The target was a toxin from Cyanophyceae.

Target sequence: MSKEHRNVKLTLQAEEEFLEIYLYGKENWGKERAELFIIALYERFRLLCNNPEIGRKRDEFYPGCRSWIFENYVIFYQIKDTELEIIGVIHGSKDINLSR

Starting nanobody, numbered sequentially along the chain: EVQLVESGGGLVQAGDSLRLSCTASGRTSGIYSMAWFRQAPGKEREFVSVILWRVGSTDYADSVRGRFSISADSAKNTVYLQMNSLKPEDTAVYYCAVSLIPLPTSSVRESKMDHWGQGTQVTVSS

Structure prediction before any mutation:
């Protein structure tokens, strides 16, 4: 079975945010639960690769980007030829269009 | 299309230290984890250690815990295995492997690895 045709790529900022999510989870829930959470988050990136246009258009945040809600986080991404570029993963309370 | 090159093996005496390196090249953006395995003569290949590439979470086989330390330098696409207090039973060919599948450190095993290096020999004399 062939590997994915569009790869996940994180920007430097998204890499830092991904790490911060892991570290928060490790501190608050322990290593195993933090690992399971980032695995689920990364799997959501891979699922978006397969059907990237399901995300909400978010041109007001970044031209051409889309977003997808995962748990308490919003994934911001751009569709590229050979990759899905994750440009941010931020807590939902920081996304003005998701404010309550 | 990921290529892995191990280095740093050699002949040492019991109690010595060695540091192994594994450098990945090619399509490395899909690497989720990097792991070390080893195979002693006449034995099956066994898990040694793993690091989750992006977050630095690690795990170790019980036989090496406290003596071996795995680390990564993502800027160089390289993982290291620092092996301290070496014993004759650590004698083996050490293999670097990568998984492109997101797995927790506790689930890493030989059958889950997608690409392998050629191995580097470590020999520990008494």
């Amino acid at each position: 079975m062939s590997k994915e045709h569009r790869n996940v790529k994180l920007t430097l900022q998204a890499e830092e945010e991904f790490l911060e999510i892991y570290l928060y989870g490790k501190e608050n829930w322990g290593k195993e639960r933090a690992e399971l959470f980032i695995i689920a988050l990364y799997e959501r990136f891979r699922l978006l690769c397969n059907n990237p246009e399901i995300g909400r258009k978010r041109d007001e945040f970044y031209p051409g980007c889309r977003s997808w809600i995962f748990e308490n986080y919003v994934i911001f991404y751009q569709i590229k030829d050979t990759e899905l570029e994750i440009i941010g993963v931020i807590h939902g309370s920081k996304d003005i269009n998701l404010s309550r | 299309e990921v290529q892995l090159v191990e280095s740093g093996g050699g002949l040492v005496q019991a109690g010595d230290s060695l540091r192994l390196s594994c450098t990945a090249s090619g399509r490395t953006s899909g690497i989720y984890s990097m792991a070390w395995f080893r195979q002693a003569p006449g034995k099956e290949r066994e898990f040694v250690s793993v690091i989750l590439w992006r977050v630095g979470s690690t795990d170790y086989a019980d036989s090496v815990r406290g003596r071996f330390s795995i680390s990564a330098d993502s800027a160089k696409n390289t993982v290291y295995l620092q092996m301290n207090s070496l014993k004759p039973e650590d004698t083996a060919v050490y293999y670097c492997a990568v998984s492109l599948i997101p797995l927790p450190t506790s689930s890493v095993r030989e059958s889950k690895m997608d690409h392998w290096g050629q191995g580097t020999q470590v020999t520990v004399s008494s």

All structures and binding changes were computed rather than measured, reflecting how a structure prediction model judged each variant's interface.

## Trial 1: V55K

V55K was predicted to impair binding severely. In the starting nanobody, V55 of CDR2 sat against target F18, L19, Y22 and I38, whereas the lysine variant could not be placed reliably. A long, charged side chain probably suited this hydrophobic patch poorly.

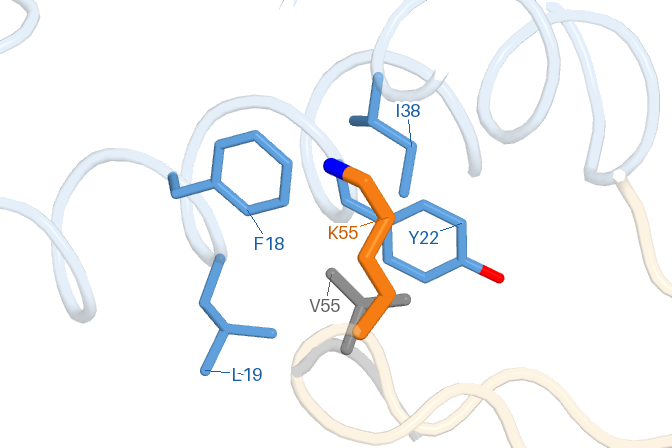
V55K is overlaid on the earlier pose, with the old side chain gray, the new one orange and target F18, L19, Y22 and I38 blue. The close-ups each come from a single predicted structure, whose polar contacts are dashed; the description keeps to bonds found in a majority of the models.

## Trial 2: P104V

P104V scored far below the starting design. The CDR3 proline had rested on target L36 and I39, and no dependable binding mode emerged with valine. Both residues are nonpolar, suggesting that proline's shape or backbone restraint mattered.

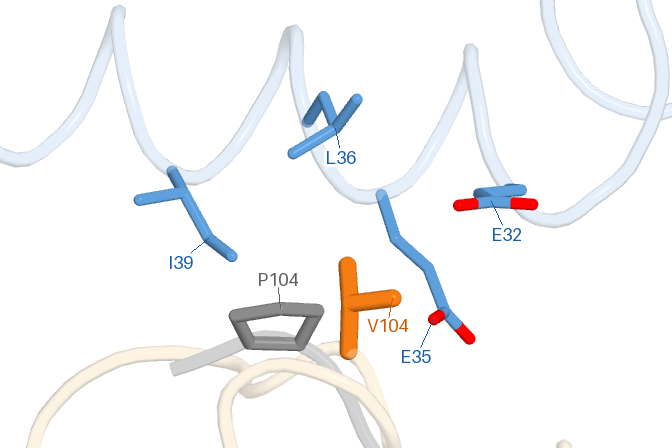
P104V is shown with target E32, E35, L36 and I39.

## Trial 3: P102R

With P102R, predicted affinity fell. P102 in CDR3 had touched target I39, Y42 and E43. Arginine kept the first two contacts but brought its positive charge near target R46, where repulsion was a likely cost.

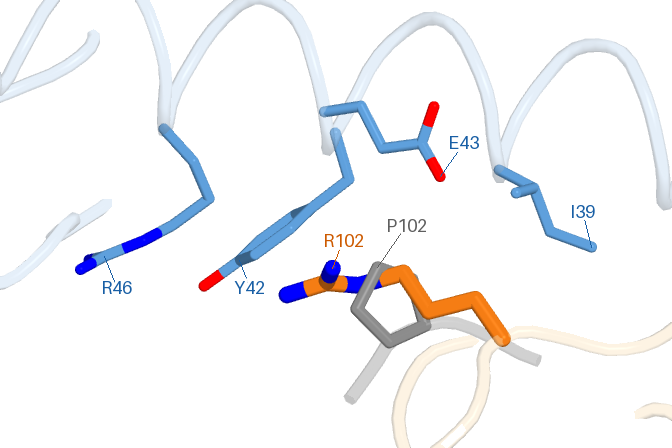
P102R is shown with target I39, Y42, E43 and R46.

## Trial 4: T105H

T105H sharply lowered predicted affinity. The CDR3 threonine had lain against target E35, hydrogen bonding to it through both backbone and side chain. The variant's placement was uncertain, perhaps because the larger histidine ring could not reproduce that compact arrangement.

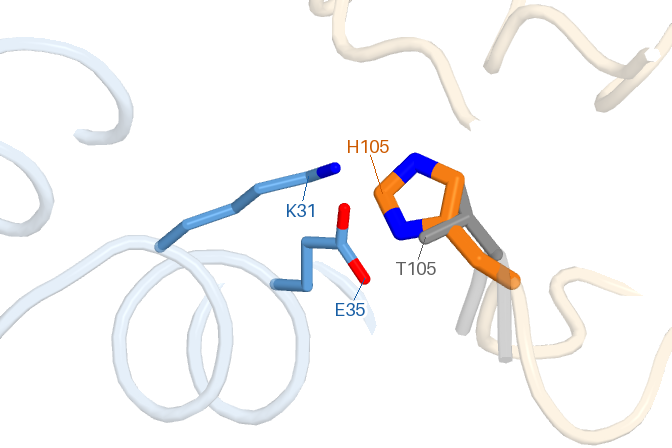
T105H is overlaid on the earlier pose beside target K31 and E35.

## Trial 5: R54L

R54L was predicted to improve binding and became the current lead. In CDR2, arginine had formed a salt bridge with target E15 and contacted F18 and Y42. Leucine instead met target I39 and Y42, while binder P102 lost contact with target E43. The salt bridge was apparently dispensable when a nonpolar side chain covered the neighboring hydrophobic surface.

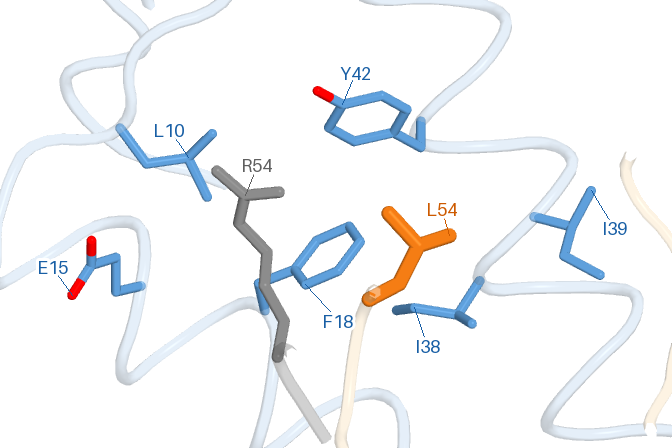
R54L is shown with target L10, E15, F18, I38, I39 and Y42.

## Trial 6: T105A

T105A scored below the current lead. Alanine retained only the backbone hydrogen bond to target E35, suggesting that threonine's side chain had contributed. The pose also shifted: binder R27, S29 and G30 gained hydrogen bonds to target T82, N7 and V8, but binder Y32 lost those to target E43 and R46, and binder L54 left target I39.

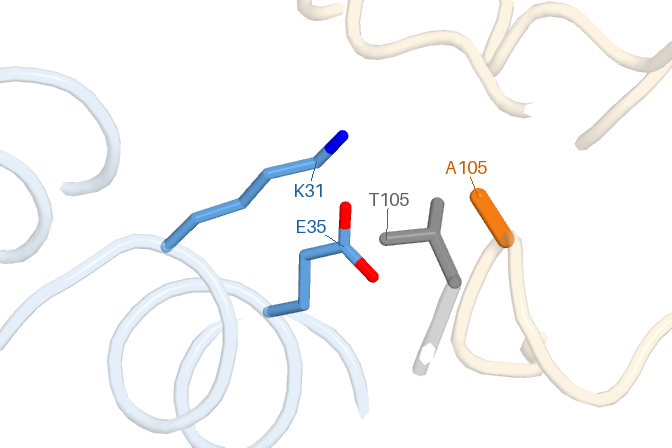
T105A is shown with target K31 and E35.

## Trial 7: S57M

Predicted affinity was much lower with S57M. The CDR2 serine had hydrogen bonded to target Y22 and E35, whereas methionine made only packing contacts with Y22 and I38. The nanobody shifted, and among other changes its V55 lost target Y22. Added nonpolar bulk seemed a poor substitute for a well-placed hydroxyl.

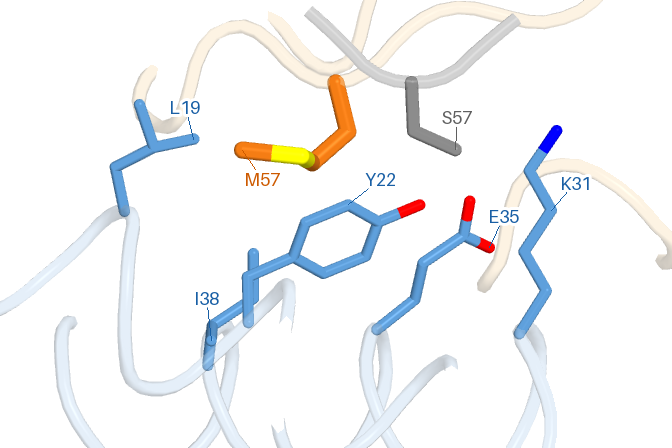
S57M is shown with target L19, Y22, K31, E35 and I38.

## Trial 8: V55L

V55L was predicted to impair binding greatly. Valine contacted target F18, Y22 and I38 in the current lead, but leucine yielded no trustworthy complex. Hydrophobicity alone appeared insufficient, and the site may have required valine's smaller, beta-branched shape.

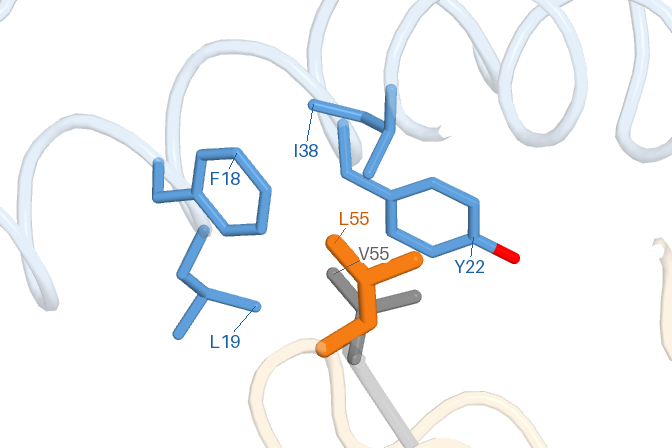
V55L is shown with target F18, L19, Y22 and I38.

## Trial 9: S107L

S107L scored far below the current lead. The CDR3 serine had only grazed target E32, yet leucine left the binding mode unresolved. So slight a contact did not explain the loss.

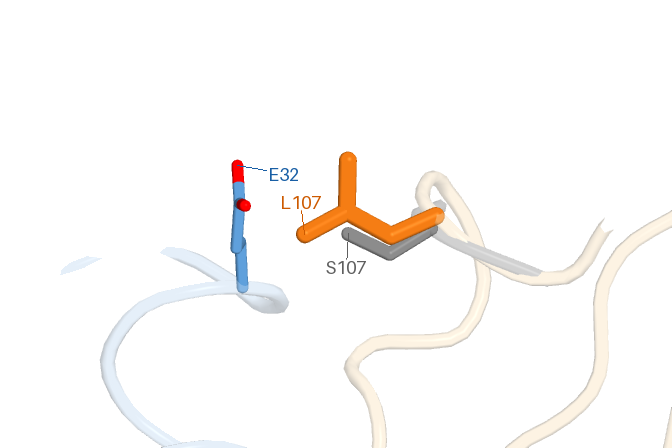
S107L is overlaid on the earlier pose beside target E32.

## Trial 10: L54W

With L54W, predicted affinity fell steeply. Tryptophan kept contact with target Y42 and exchanged I39 for F18. Hydrogen bonds from binder Y32 to target R46 and from binder S106 to target E32 disappeared, so accommodating the bulky double ring may have disturbed the wider interface.

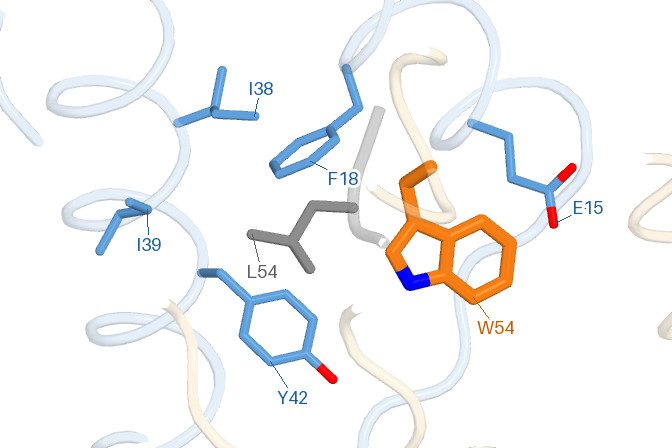
L54W is shown with target E15, F18, I38, I39 and Y42.

## Trial 11: T105P/S107Y

T105P/S107Y gave much lower predicted affinity, and the variant had no reliable pose. Proline lacks the backbone NH and hydroxyl that threonine could offer target E35, while tyrosine added bulk near target E32. Either mutation could have been responsible, since neither was tested alone.

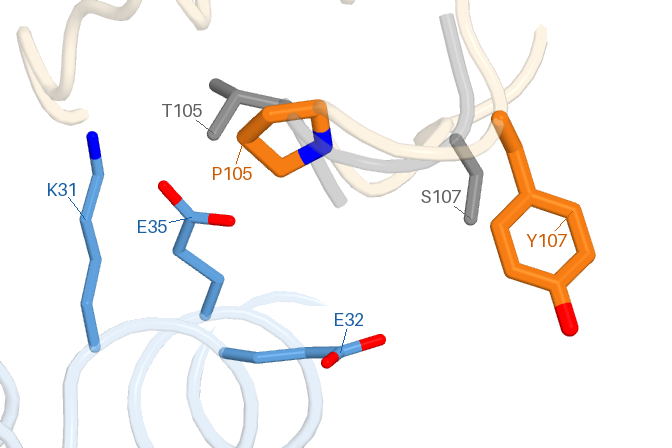
T105P/S107Y is overlaid on the earlier pose beside target K31, E32 and E35.

## Trial 12: S33L

Predicted affinity rose with S33L, making S33L/R54L the current lead. Neither serine nor leucine at this CDR1 position consistently touched the target. However, binder Y32 gained contact with target Y42, and binder L54 with target F18, suggesting an indirect effect on how the loops sat.

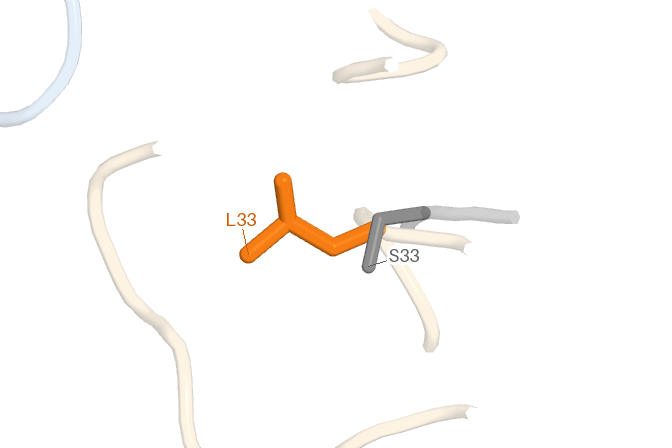
S33L is shown with no target residue close enough to draw.

## Trial 13: L103D

L103D was predicted to impair binding markedly. The CDR3 leucine had made only marginal contact with target I39, but the aspartate variant could not be positioned with confidence. That contact explained little, although a charge between binder P102 and P104 may have unsettled this nonpolar stretch.

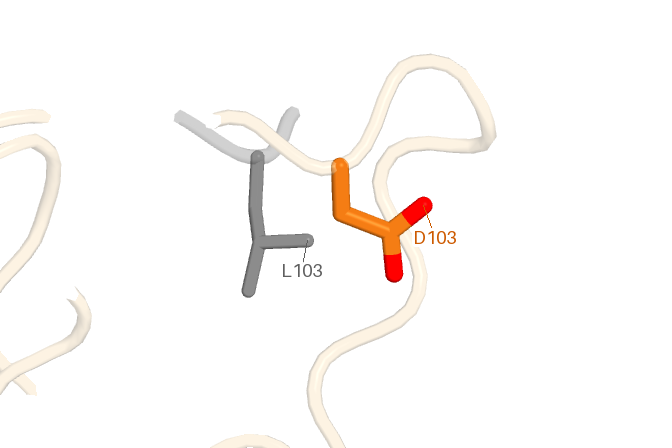
L103D is overlaid on the earlier pose, with no target residue near enough to draw.

## Trial 14: G30S/L52N

G30S/L52N scored below the current lead. Binder G30 had brushed target R46, and binder L52 had rested on target E35 and I39. The variant adopted a different pose, in which serine had no consistent partner and asparagine hydrogen bonded to target Y42. Lost nonpolar packing was a plausible cost, but the mutations' effects could not be separated.

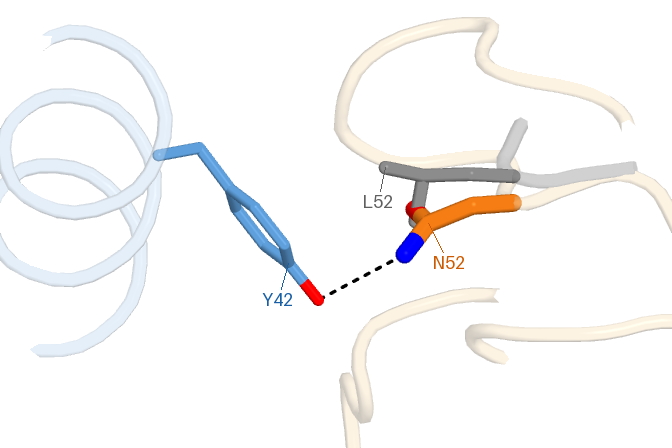
L52N is shown beside target Y42, with the old binder overlaid on the new pose.

## Trial 15: V55L

V55L, now on the S33L/R54L background, again gave far lower predicted affinity. This time a pose was resolved, with leucine keeping target F18, Y22 and I38 but losing L19. The repeated result supported a close steric fit around valine.

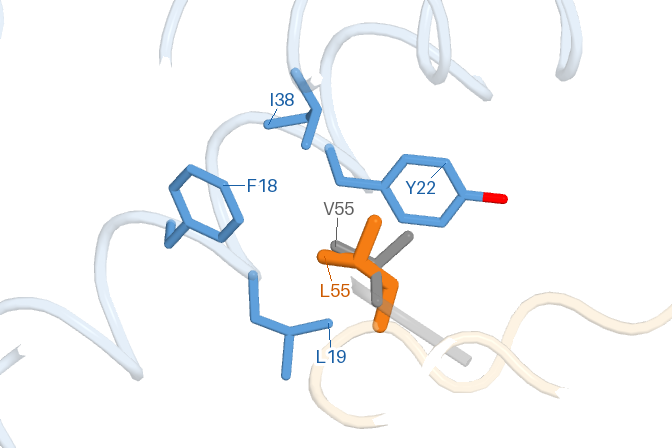
V55L is shown with target F18, L19, Y22 and I38.

## Trial 16: S106T

S106T lowered predicted affinity. The CDR3 serine had hydrogen bonded to target E32, whereas threonine made no persistent contact. Although the hydroxyl remained, the extra methyl group may have turned it away from its partner.

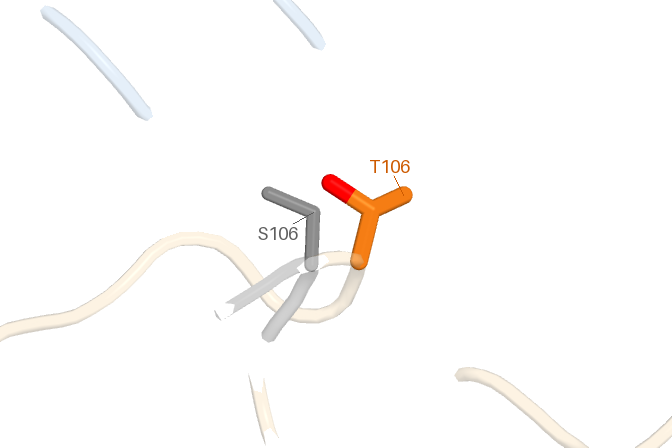
S106T is shown with the old binder overlaid on the new pose and no target residue near enough to draw.

## Trial 17: D59S

D59S scored far below the current lead. Both residues at this CDR2 position only just reached target K31, and the pose shifted. Aspartate may have provided electrostatic attraction to the lysine, but direct contacts did not account for so large a drop.

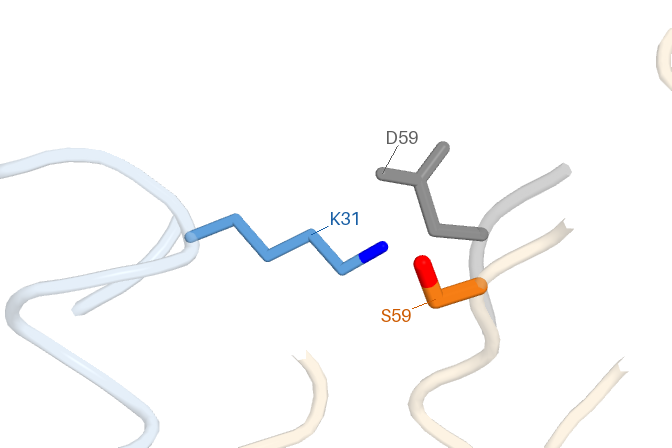
D59S is shown with target K31.

## Trial 18: L54Y/L100R

L54Y/L100R was predicted to improve binding, and both mutations were kept. Binder L54 had contacted target F18, I38, I39 and Y42. Tyrosine retained the two aromatic partners and reached L10 and E15 in place of the isoleucines. In CDR3, L100 had lacked a regular partner, whereas R100 formed a backbone hydrogen bond with target R46. Aromatic packing, the new bond or both may have helped, as neither mutation was isolated.

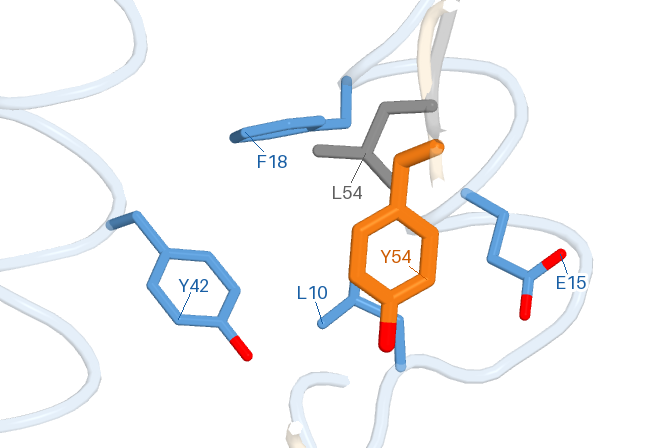
L54Y is shown beside target L10, E15, F18 and Y42, with the old binder overlaid on the new pose.

## Final design and target preferences

The best design carried S33L/R54Y/L100R relative to the start. Its predicted affinity was much higher than the starting nanobody's, and its interface was modelled confidently.

Final sequence: EVQLVESGGGLVQAGDSLRLSCTASGRTSGIYLMAWFRQAPGKEREFVSVILWYVGSTDYADSVRGRFSISADSAKNTVYLQMNSLKPEDTAVYYCAVSRIPLPTSSVRESKMDHWGQGTQVTVSS

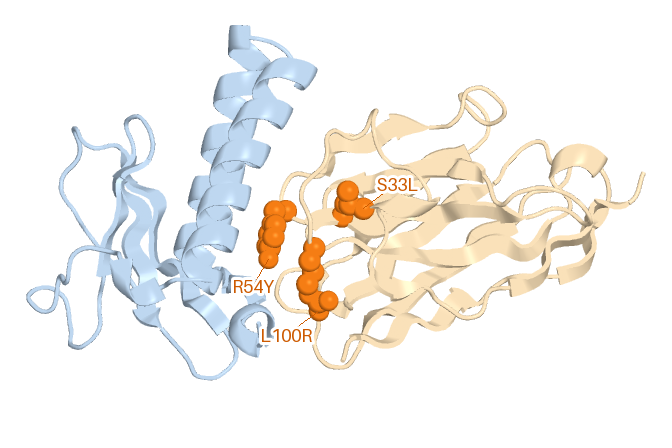
The final complex is shown with the target pale blue, the binder pale orange and side chains that differ from the start as orange spheres.

The predictions favored closely fitted nonpolar side chains against the target's helices: binder V55 on target F18, L19, Y22 and I38, and binder P102 and P104 around target I39. At binder position 54, beside target Y42, they favored leucine, or tyrosine together with R100.

Small hydroxyl residues were preferred at the polar sites, with binder S57 bonding to target Y22 and E35, T105 to target E35 and, in earlier leads, S106 to target E32. Binder R27, S29 and G30 added hydrogen bonds to target H5, N7 and V8 in the final complex, while binder L33 appeared to help indirectly.

The predictions disfavored extra bulk at binder positions 55, 57 and 105 to 107, tryptophan at 54, charge at 55, 102 or 103, and replacement of either interface proline. They also favored retaining binder D59, L103 and S107, despite how little those residues touched the target.